Researcher: This site on the thioesterase THEM4 from Agarivorans mixes exposed hydrophobic side chains, a strand edge and charges of both signs. How does a 66-residue minibinder cover the greasy parts while satisfying the polar ones?

Target: MNKLQPANHQHCIACGDPQLNTYSMGVTFSLNQLKEAWATVKLGDRYQGYSGVLHGGVISTLLDDAMVNRLFFEGVEAMTAELKVRFVRPIPVSQTLRLSAQLVGERRGIYSLTASLCVDQLIYAKAQAKFIASGPR

Starting binder: MRNVEISLRDARELMREAGLTGPKARVEARDAIEEVFDEIEENGEDLTQAEFLERVRAAFRRAANQ

Predicted starting complex, target first:
């Protein structure tokens, strides 16, 4: 497949096609001039952990997927090897979330990335991750 | 303004339209997008989103014809 986004990622819970996975959050990423992958998303009560607060696992999913999408713009398919998330502030549901991810570096097929989740330009969560590039599957 | 961007969907559609295919298409598309961003930055250009996508379309067509 010659697409930047791999065909086997079309069912992703975060950025998959909602017509293929009705549970997808439908997040769509773009690459900007700062070479960040970024997206916005608004998630209601169905994604809460504690009442009115976005589940930490959902936050982690969004941050991981932002970094995965940044790698798609590099032409890289990779699997998450390590994910570290810092939860800075509780995130109320139904807020417009801004996700961004940056490529930090690569060595021998191991990619290091960072990502952040912002509300109104303030960081509410951030992540660091290492990804291992996949060979042909 | 420097608020131009390209989604994966736009990149896929522009690659298809340009006939940018084959085993090197992902790398060629990545390099073409970076070239357009670099040109805009170097020349201090202030493109609209539509103008930016036309630059990417042209870059993909050049890559496909090599």
């Amino acid at each position: 497949m010659n697409k930047l986004q791999p065909a086997n990622h079309q069912h992703c819970i975060a950025c998959g096609d909602p017509q293929l996975n009705t549970y997808s959050m439908g997040v769509t990423f773009s690459l900007n001039q700062l070479k960040e992958a970024w997206a916005t998303v608004k998630l209601g009560d169905r994604y809460q952990g504690y009442s009115g607060v976005l589940h930490g696992g959902v936050i982690s999913t969004l941050l991981d997927d932002a970094m995965v999408n940044r790698l798609f713009f590099e032409g890289v398919e990779a699997m998450t090897a390590e994910l570290k998330v810092r939860f800075v502030r509780p995130i109320p549901v139904s807020q417009t979330l801004r996700l961004s991810a940056q490529l930090v570096g690569e060595r021998r097929g191991i990619y290091s990335l960072t990502a952040s989740l912002c509300v109104d330009q303030l960081i509410y969560a951030k992540a660091q991750a290492k990804f291992i590039a996949s060979g042909p599957r | 303004m420097r608020n131009v961007e390209i989604s994966l969907r736009d990149a896929r559609e522009l690659m298809r339209e340009a006939g940018l295919t084959g085993p090197k298409a992902r790398v060629e598309a990545r390099d073409a997008i970076e070239e357009v961003f670099d040109e805009i930055e170097e020349n201090g250009e202030d493109l609209t989103q539509a103008e930016f996508l036309e630059r990417v379309r042209a870059a993909f067509r050049r890559a496909a014809n090599q």

Modeller: The structures and binding effects here are all predictions, never laboratory measurements. The binder starts with I6 pairing backbones with target L31, while its first two helices lie against the neighbouring surface.

Researcher: The first candidate is R2K/N3E/V27F. Binder R2 grazes target Q33; N3 and V27 have no steady partner. True or false: predicted affinity rises.

Modeller: True, and this becomes the best design so far. F27 rests on target G75, where the absent side chain may leave room for a ring, while K2 and E3 brush target Q33. Binder R26 shifts its hydrogen bond from target K3 to G75 and loses its salt bridge to E77. No single replacement can take the credit.

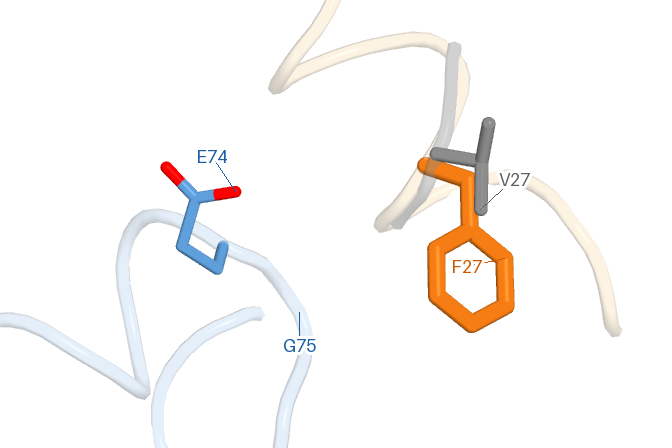
V27F beside target E74 and G75, with the old side chain gray, the new one orange and target residues blue. Each close-up shows one of several predicted models, with close polar atoms joined by dashes; the description keeps to bonds found in a majority of the models.

Researcher: Do E3F/E5D/D38E make that a weaker binder? E3 skims target Q33, E5 lies against target S30 and hydrogen-bonds to W38, and D38 pairs with target K35.

Modeller: Yes, weaker in the prediction. F3 reaches target L34 and D5 keeps the bond to W38, but E38 loses target K35, which pairs with binder E34 instead. With contacts both gained and lost, the cause is unclear.

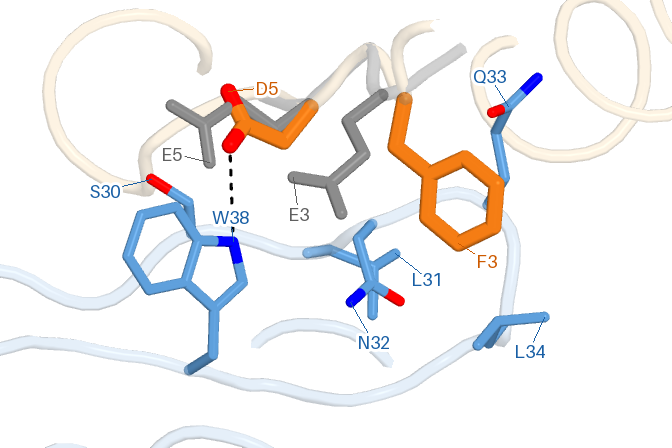
E5D and E3F near target S30, Q33, L34 and W38.

Researcher: Does E5L/L8Y compromise recognition? Binder E5 bonds to target W38, and L8 nestles among target L4, F72 and F73.

Modeller: Yes, predicted recognition suffers badly, with no reliable binding arrangement. Leucine's side chain cannot hydrogen-bond, and tyrosine may fit the hydrophobic patch poorly. Either could be responsible.

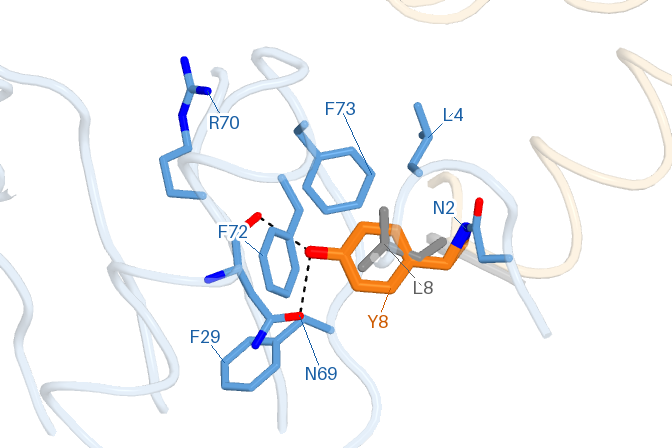
L8Y near target L4, F72 and F73.

Researcher: Does R30Y/I40Y leave binding intact? Binder R30 leans on target E74 and bonds to its backbone; I40 just reaches target Q33.

Modeller: No, modelled binding is severely impaired, and the binder's placement becomes uncertain. Removing a positive hydrogen-bond donor beside a glutamate may hurt, as may the added bulk at 40.

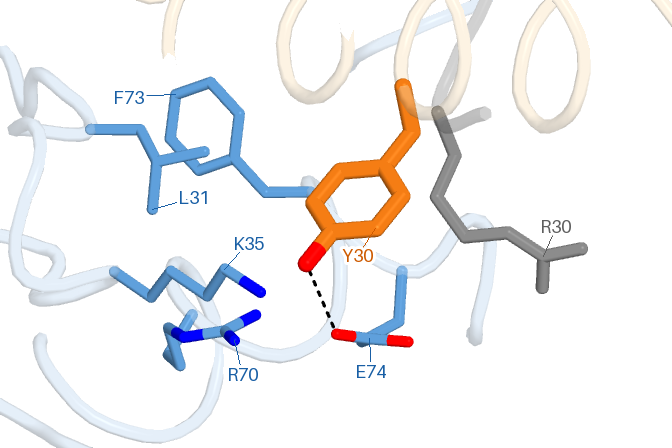
R30Y near target R70, F73 and E74.

Researcher: Take E5P/R26K. Binder E5 holds target S30 and W38, while R26 touches target L4 and bonds to the G75 backbone. True or false: expected affinity rises.

Modeller: False; it is expected to fall steeply, and no dependable complex emerges. Proline lacks a backbone NH and could distort the strand. Lysine keeps the charge but lacks arginine's broad hydrogen-bonding group.

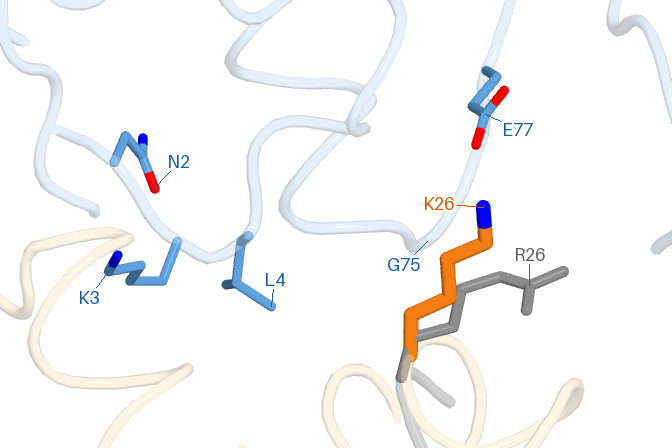
R26K near target K3, L4, G75 and E77.

Researcher: Would L8Y/A11R/F27H weaken binding? Binder L8 sits on target L4, F72 and F73, A11 grazes L4, and F27 covers target G75.

Modeller: Yes, it is predicted to be much weaker. Y8 keeps the target's phenylalanines but trades L4 for Q5 and P6, with R11 brushing the same rings. H27 stays on target G75, though binder R26 leaves it for E77. The larger, more polar side chains may disturb the hydrophobic fit.

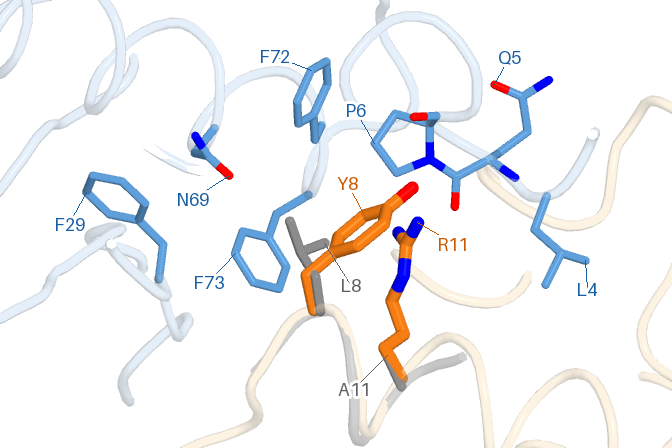
L8Y and A11R among target L4, Q5, P6, F72 and F73.

Researcher: Does P23H/R26E compromise recognition? Binder P23 lightly touches target N2, and R26 spans target L4 and G75.

Modeller: Yes, computed recognition drops sharply, leaving no trustworthy arrangement. A negative charge near target E77 and backbone carbonyls is a plausible cause, though losing proline could also alter the binder's loop.

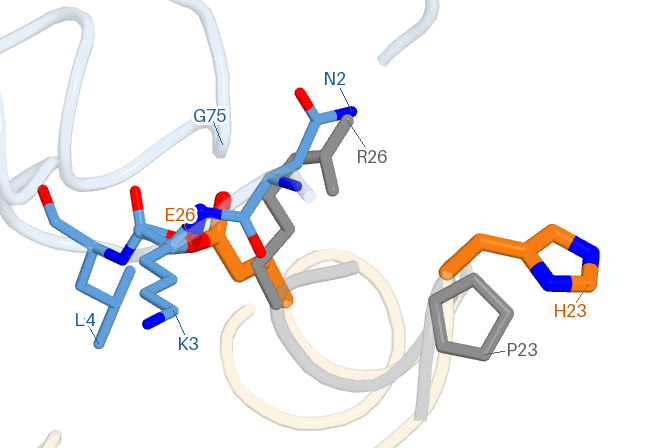
R26E and P23H near target N2, K3, L4 and G75.

Researcher: Does E3N/E34Y leave binding intact? Binder E3 grazes target Q33, and E34 sits close to the similarly charged target E74.

Modeller: Yes, and predicted binding improves, so this is now the best design so far. N3 still only brushes Q33. Y34 lies against target K35 and E74 and hydrogen-bonds to R70 and E74. Exchanging repulsion for packing and hydrogen bonds is the likely benefit.

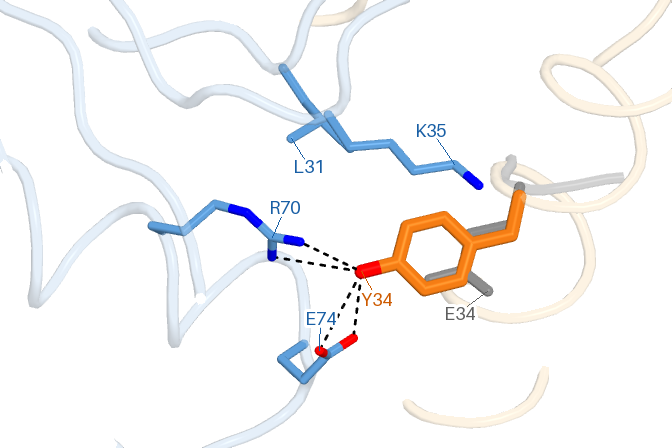
E34Y among target L31, K35, R70 and E74.

Researcher: Consider K24N/Y34E/Q49N. Binder Y34 bonds to target R70 and E74; K24 and Q49 have no lasting contact. True or false: modelled affinity rises.

Modeller: False; modelled affinity falls a long way. Neither asparagine engages the target, and E34 again faces target E74. That points to position 34, although the distant replacements could affect the binder's fold.

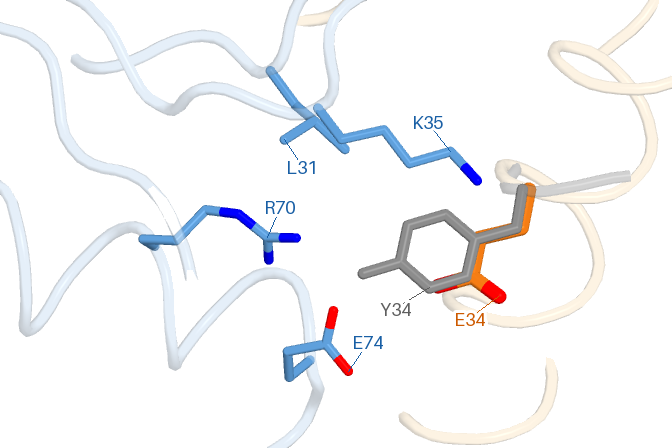
Y34E near target K35, R70 and E74.

Researcher: Does A11S/R26Y give a weaker binder? A11 skims target L4, while R26 rests on target L4 and G75, bonding to the latter's backbone.

Modeller: Yes, weaker as computed. S11 has no steady partner, Y26 scarcely reaches G75, and binder Y34 stops packing against target E74. Binder R9 and R12 gain contacts, apparently too little to make up for the arginine.

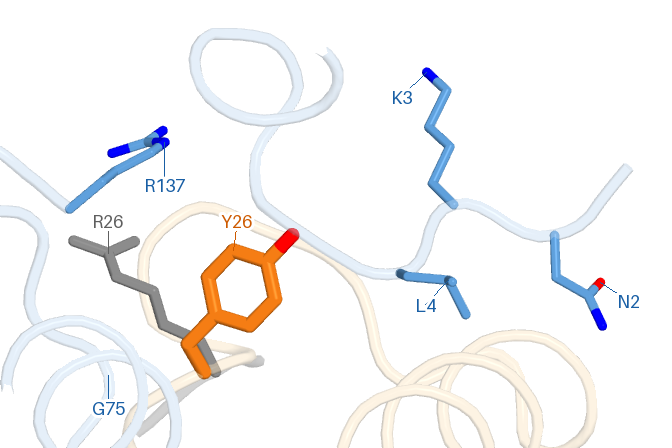
R26Y near target K3, L4 and G75.

Researcher: Does E5G/R12Y/F27T compromise recognition? Binder E5 touches target S30, N32 and W38, R12 touches target K3, and F27 lies on target G75 and R137.

Modeller: Yes, predicted recognition is compromised. G5 loses the bond to W38, Y12 moves onto target L4, and T27 only grazes target E74 and G75. Glycine may also loosen the strand, but the effects cannot be separated.

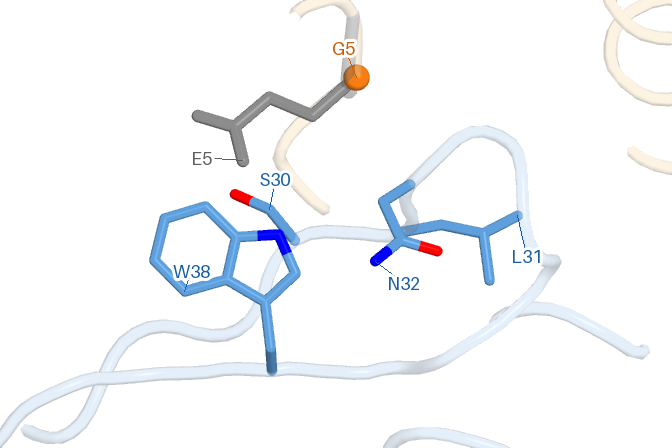
E5G near target S30, L31, N32 and W38.

Researcher: Does L8D/F27A leave binding intact? Binder L8 contacts target L4, Q5, F72 and F73; F27 contacts target G75 and R137.

Modeller: No, modelled binding is greatly impaired. D8 makes a backbone bond to target F29 but none of leucine's packing, and A27 loses contact. A charge against that hydrophobic patch is probably costly.

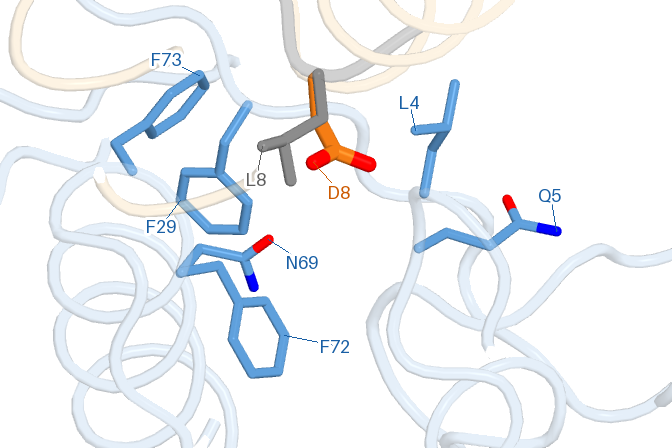
L8D near target L4, F29, F72 and F73.

Researcher: Next is F27L/Y34F. Binder F27 covers target G75 and R137, and Y34 bonds to target R70 and E74. True or false: predicted affinity rises.

Modeller: False; it goes down. L27 makes only glancing contact. F34 packs against target L31 and K35 but cannot make tyrosine's hydrogen bonds, suggesting that the hydroxyl matters, though position 27 may contribute.

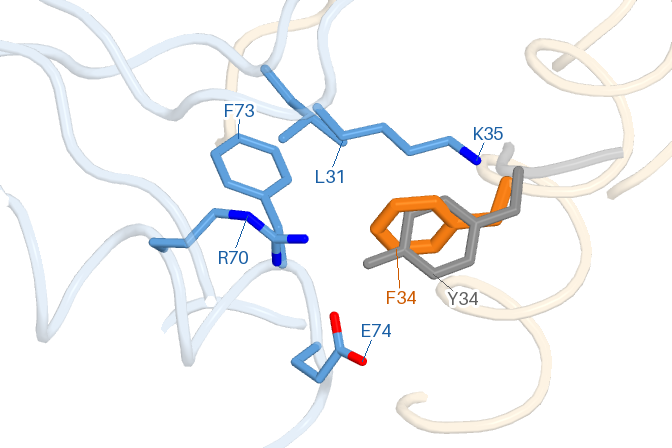
Y34F among target L31, K35, R70 and E74.

Researcher: Would L8A/A25R/Y34E weaken binding? Binder L8 fills the patch by target F72 and F73, A25 brushes target N2, and Y34 engages target K35, R70 and E74.

Modeller: Yes, the prediction is far weaker, with no convincing placement. Alanine presumably underfills the patch while glutamate restores the repulsion. The part played by R25 is unknown.

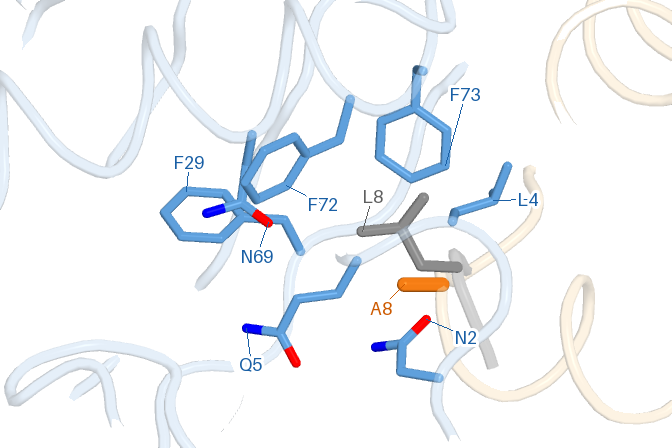
L8A near target L4, F72 and F73.

Researcher: Does R9N/F27V compromise recognition? Binder R9 has no steady partner, and F27 rests on target G75 and R137.

Modeller: No, predicted recognition improves, making this the best design so far. N9 grazes target T28 and V27 has no lasting contact, which explains little. Elsewhere, binder L8 gains a backbone bond to target F29, M15 meets target K3, and R26 moves its hydrogen bond from G75 to K3. The binder may be seated better, and the ring at 27 appears dispensable.

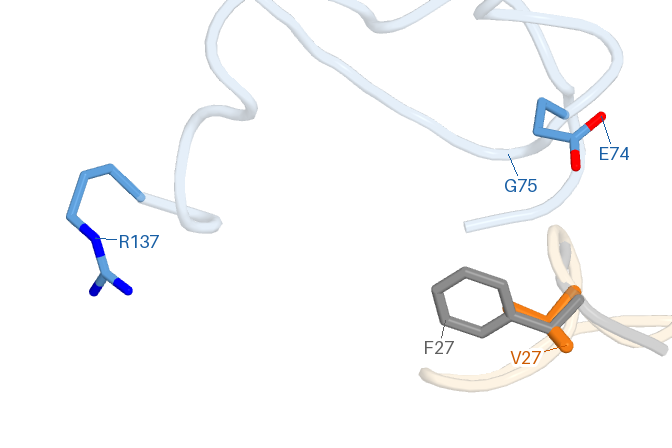
F27V near target E74, G75 and R137.

Researcher: Does N3E/R26L leave binding intact? Binder N3 skims target Q33. R26 bonds to the target K3 backbone, touches L4 and P6, and pairs with E77.

Modeller: No, computed binding is heavily impaired. E3 brushes target N32 and Q33, L26 merely packs on target K3, and binder M15 loses its contact there. Since E3 appears in an earlier improvement, losing arginine's polar interactions is the likelier cause.

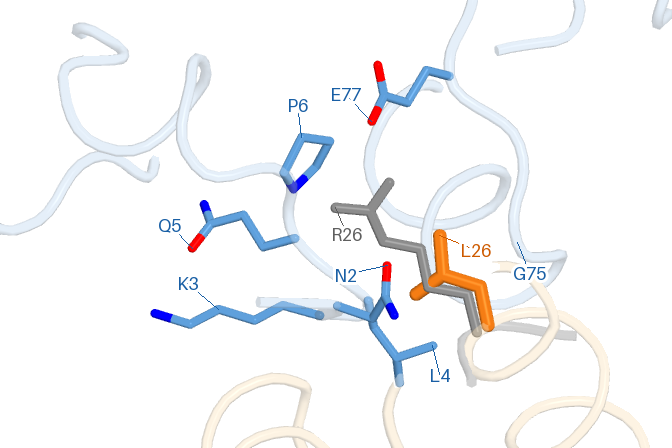
R26L near target K3, L4, P6 and E77.

Researcher: Which design is best overall?

Modeller: The R9N/F27V candidate, which differs from the start by R2K/R9N/E34Y. It is predicted to bind far better than the start, with a confidently modelled interface.

Final binder: MKNVEISLNDARELMREAGLTGPKARVEARDAIYEVFDEIEENGEDLTQAEFLERVRAAFRRAANQ

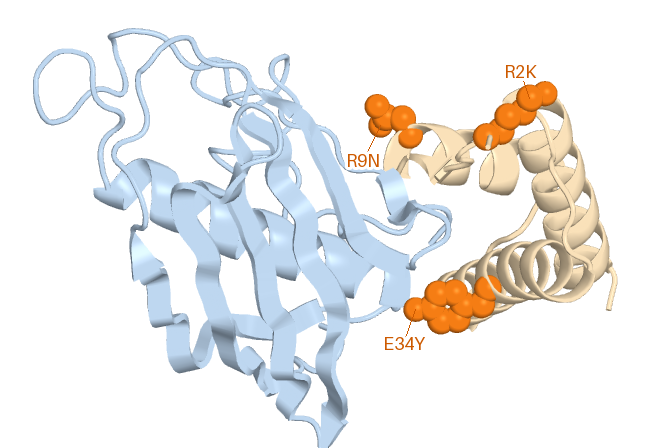
The final complex, with the target pale blue, the binder pale orange and side chains that differ from the start as orange spheres.

Researcher: What does this target want from a binder?

Modeller: The predictions favor leucine at binder position 8 against target L4, F72 and F73, arginine at 26 between the target's N-terminal backbone and E77, and tyrosine at 34 bonding to target R70 and E74. They also favor keeping binder E5 by target W38, R30 by E74 and D38 by K35. Binder I6 pairs with the target's strand, and F37 covers target L31 to Q33.

Every candidate combines replacements, so these preferences are inferences. The predictions argue against an acid at 34, a charged, tiny or bulky residue at 8, glycine or proline at 5, and giving up arginine at 26.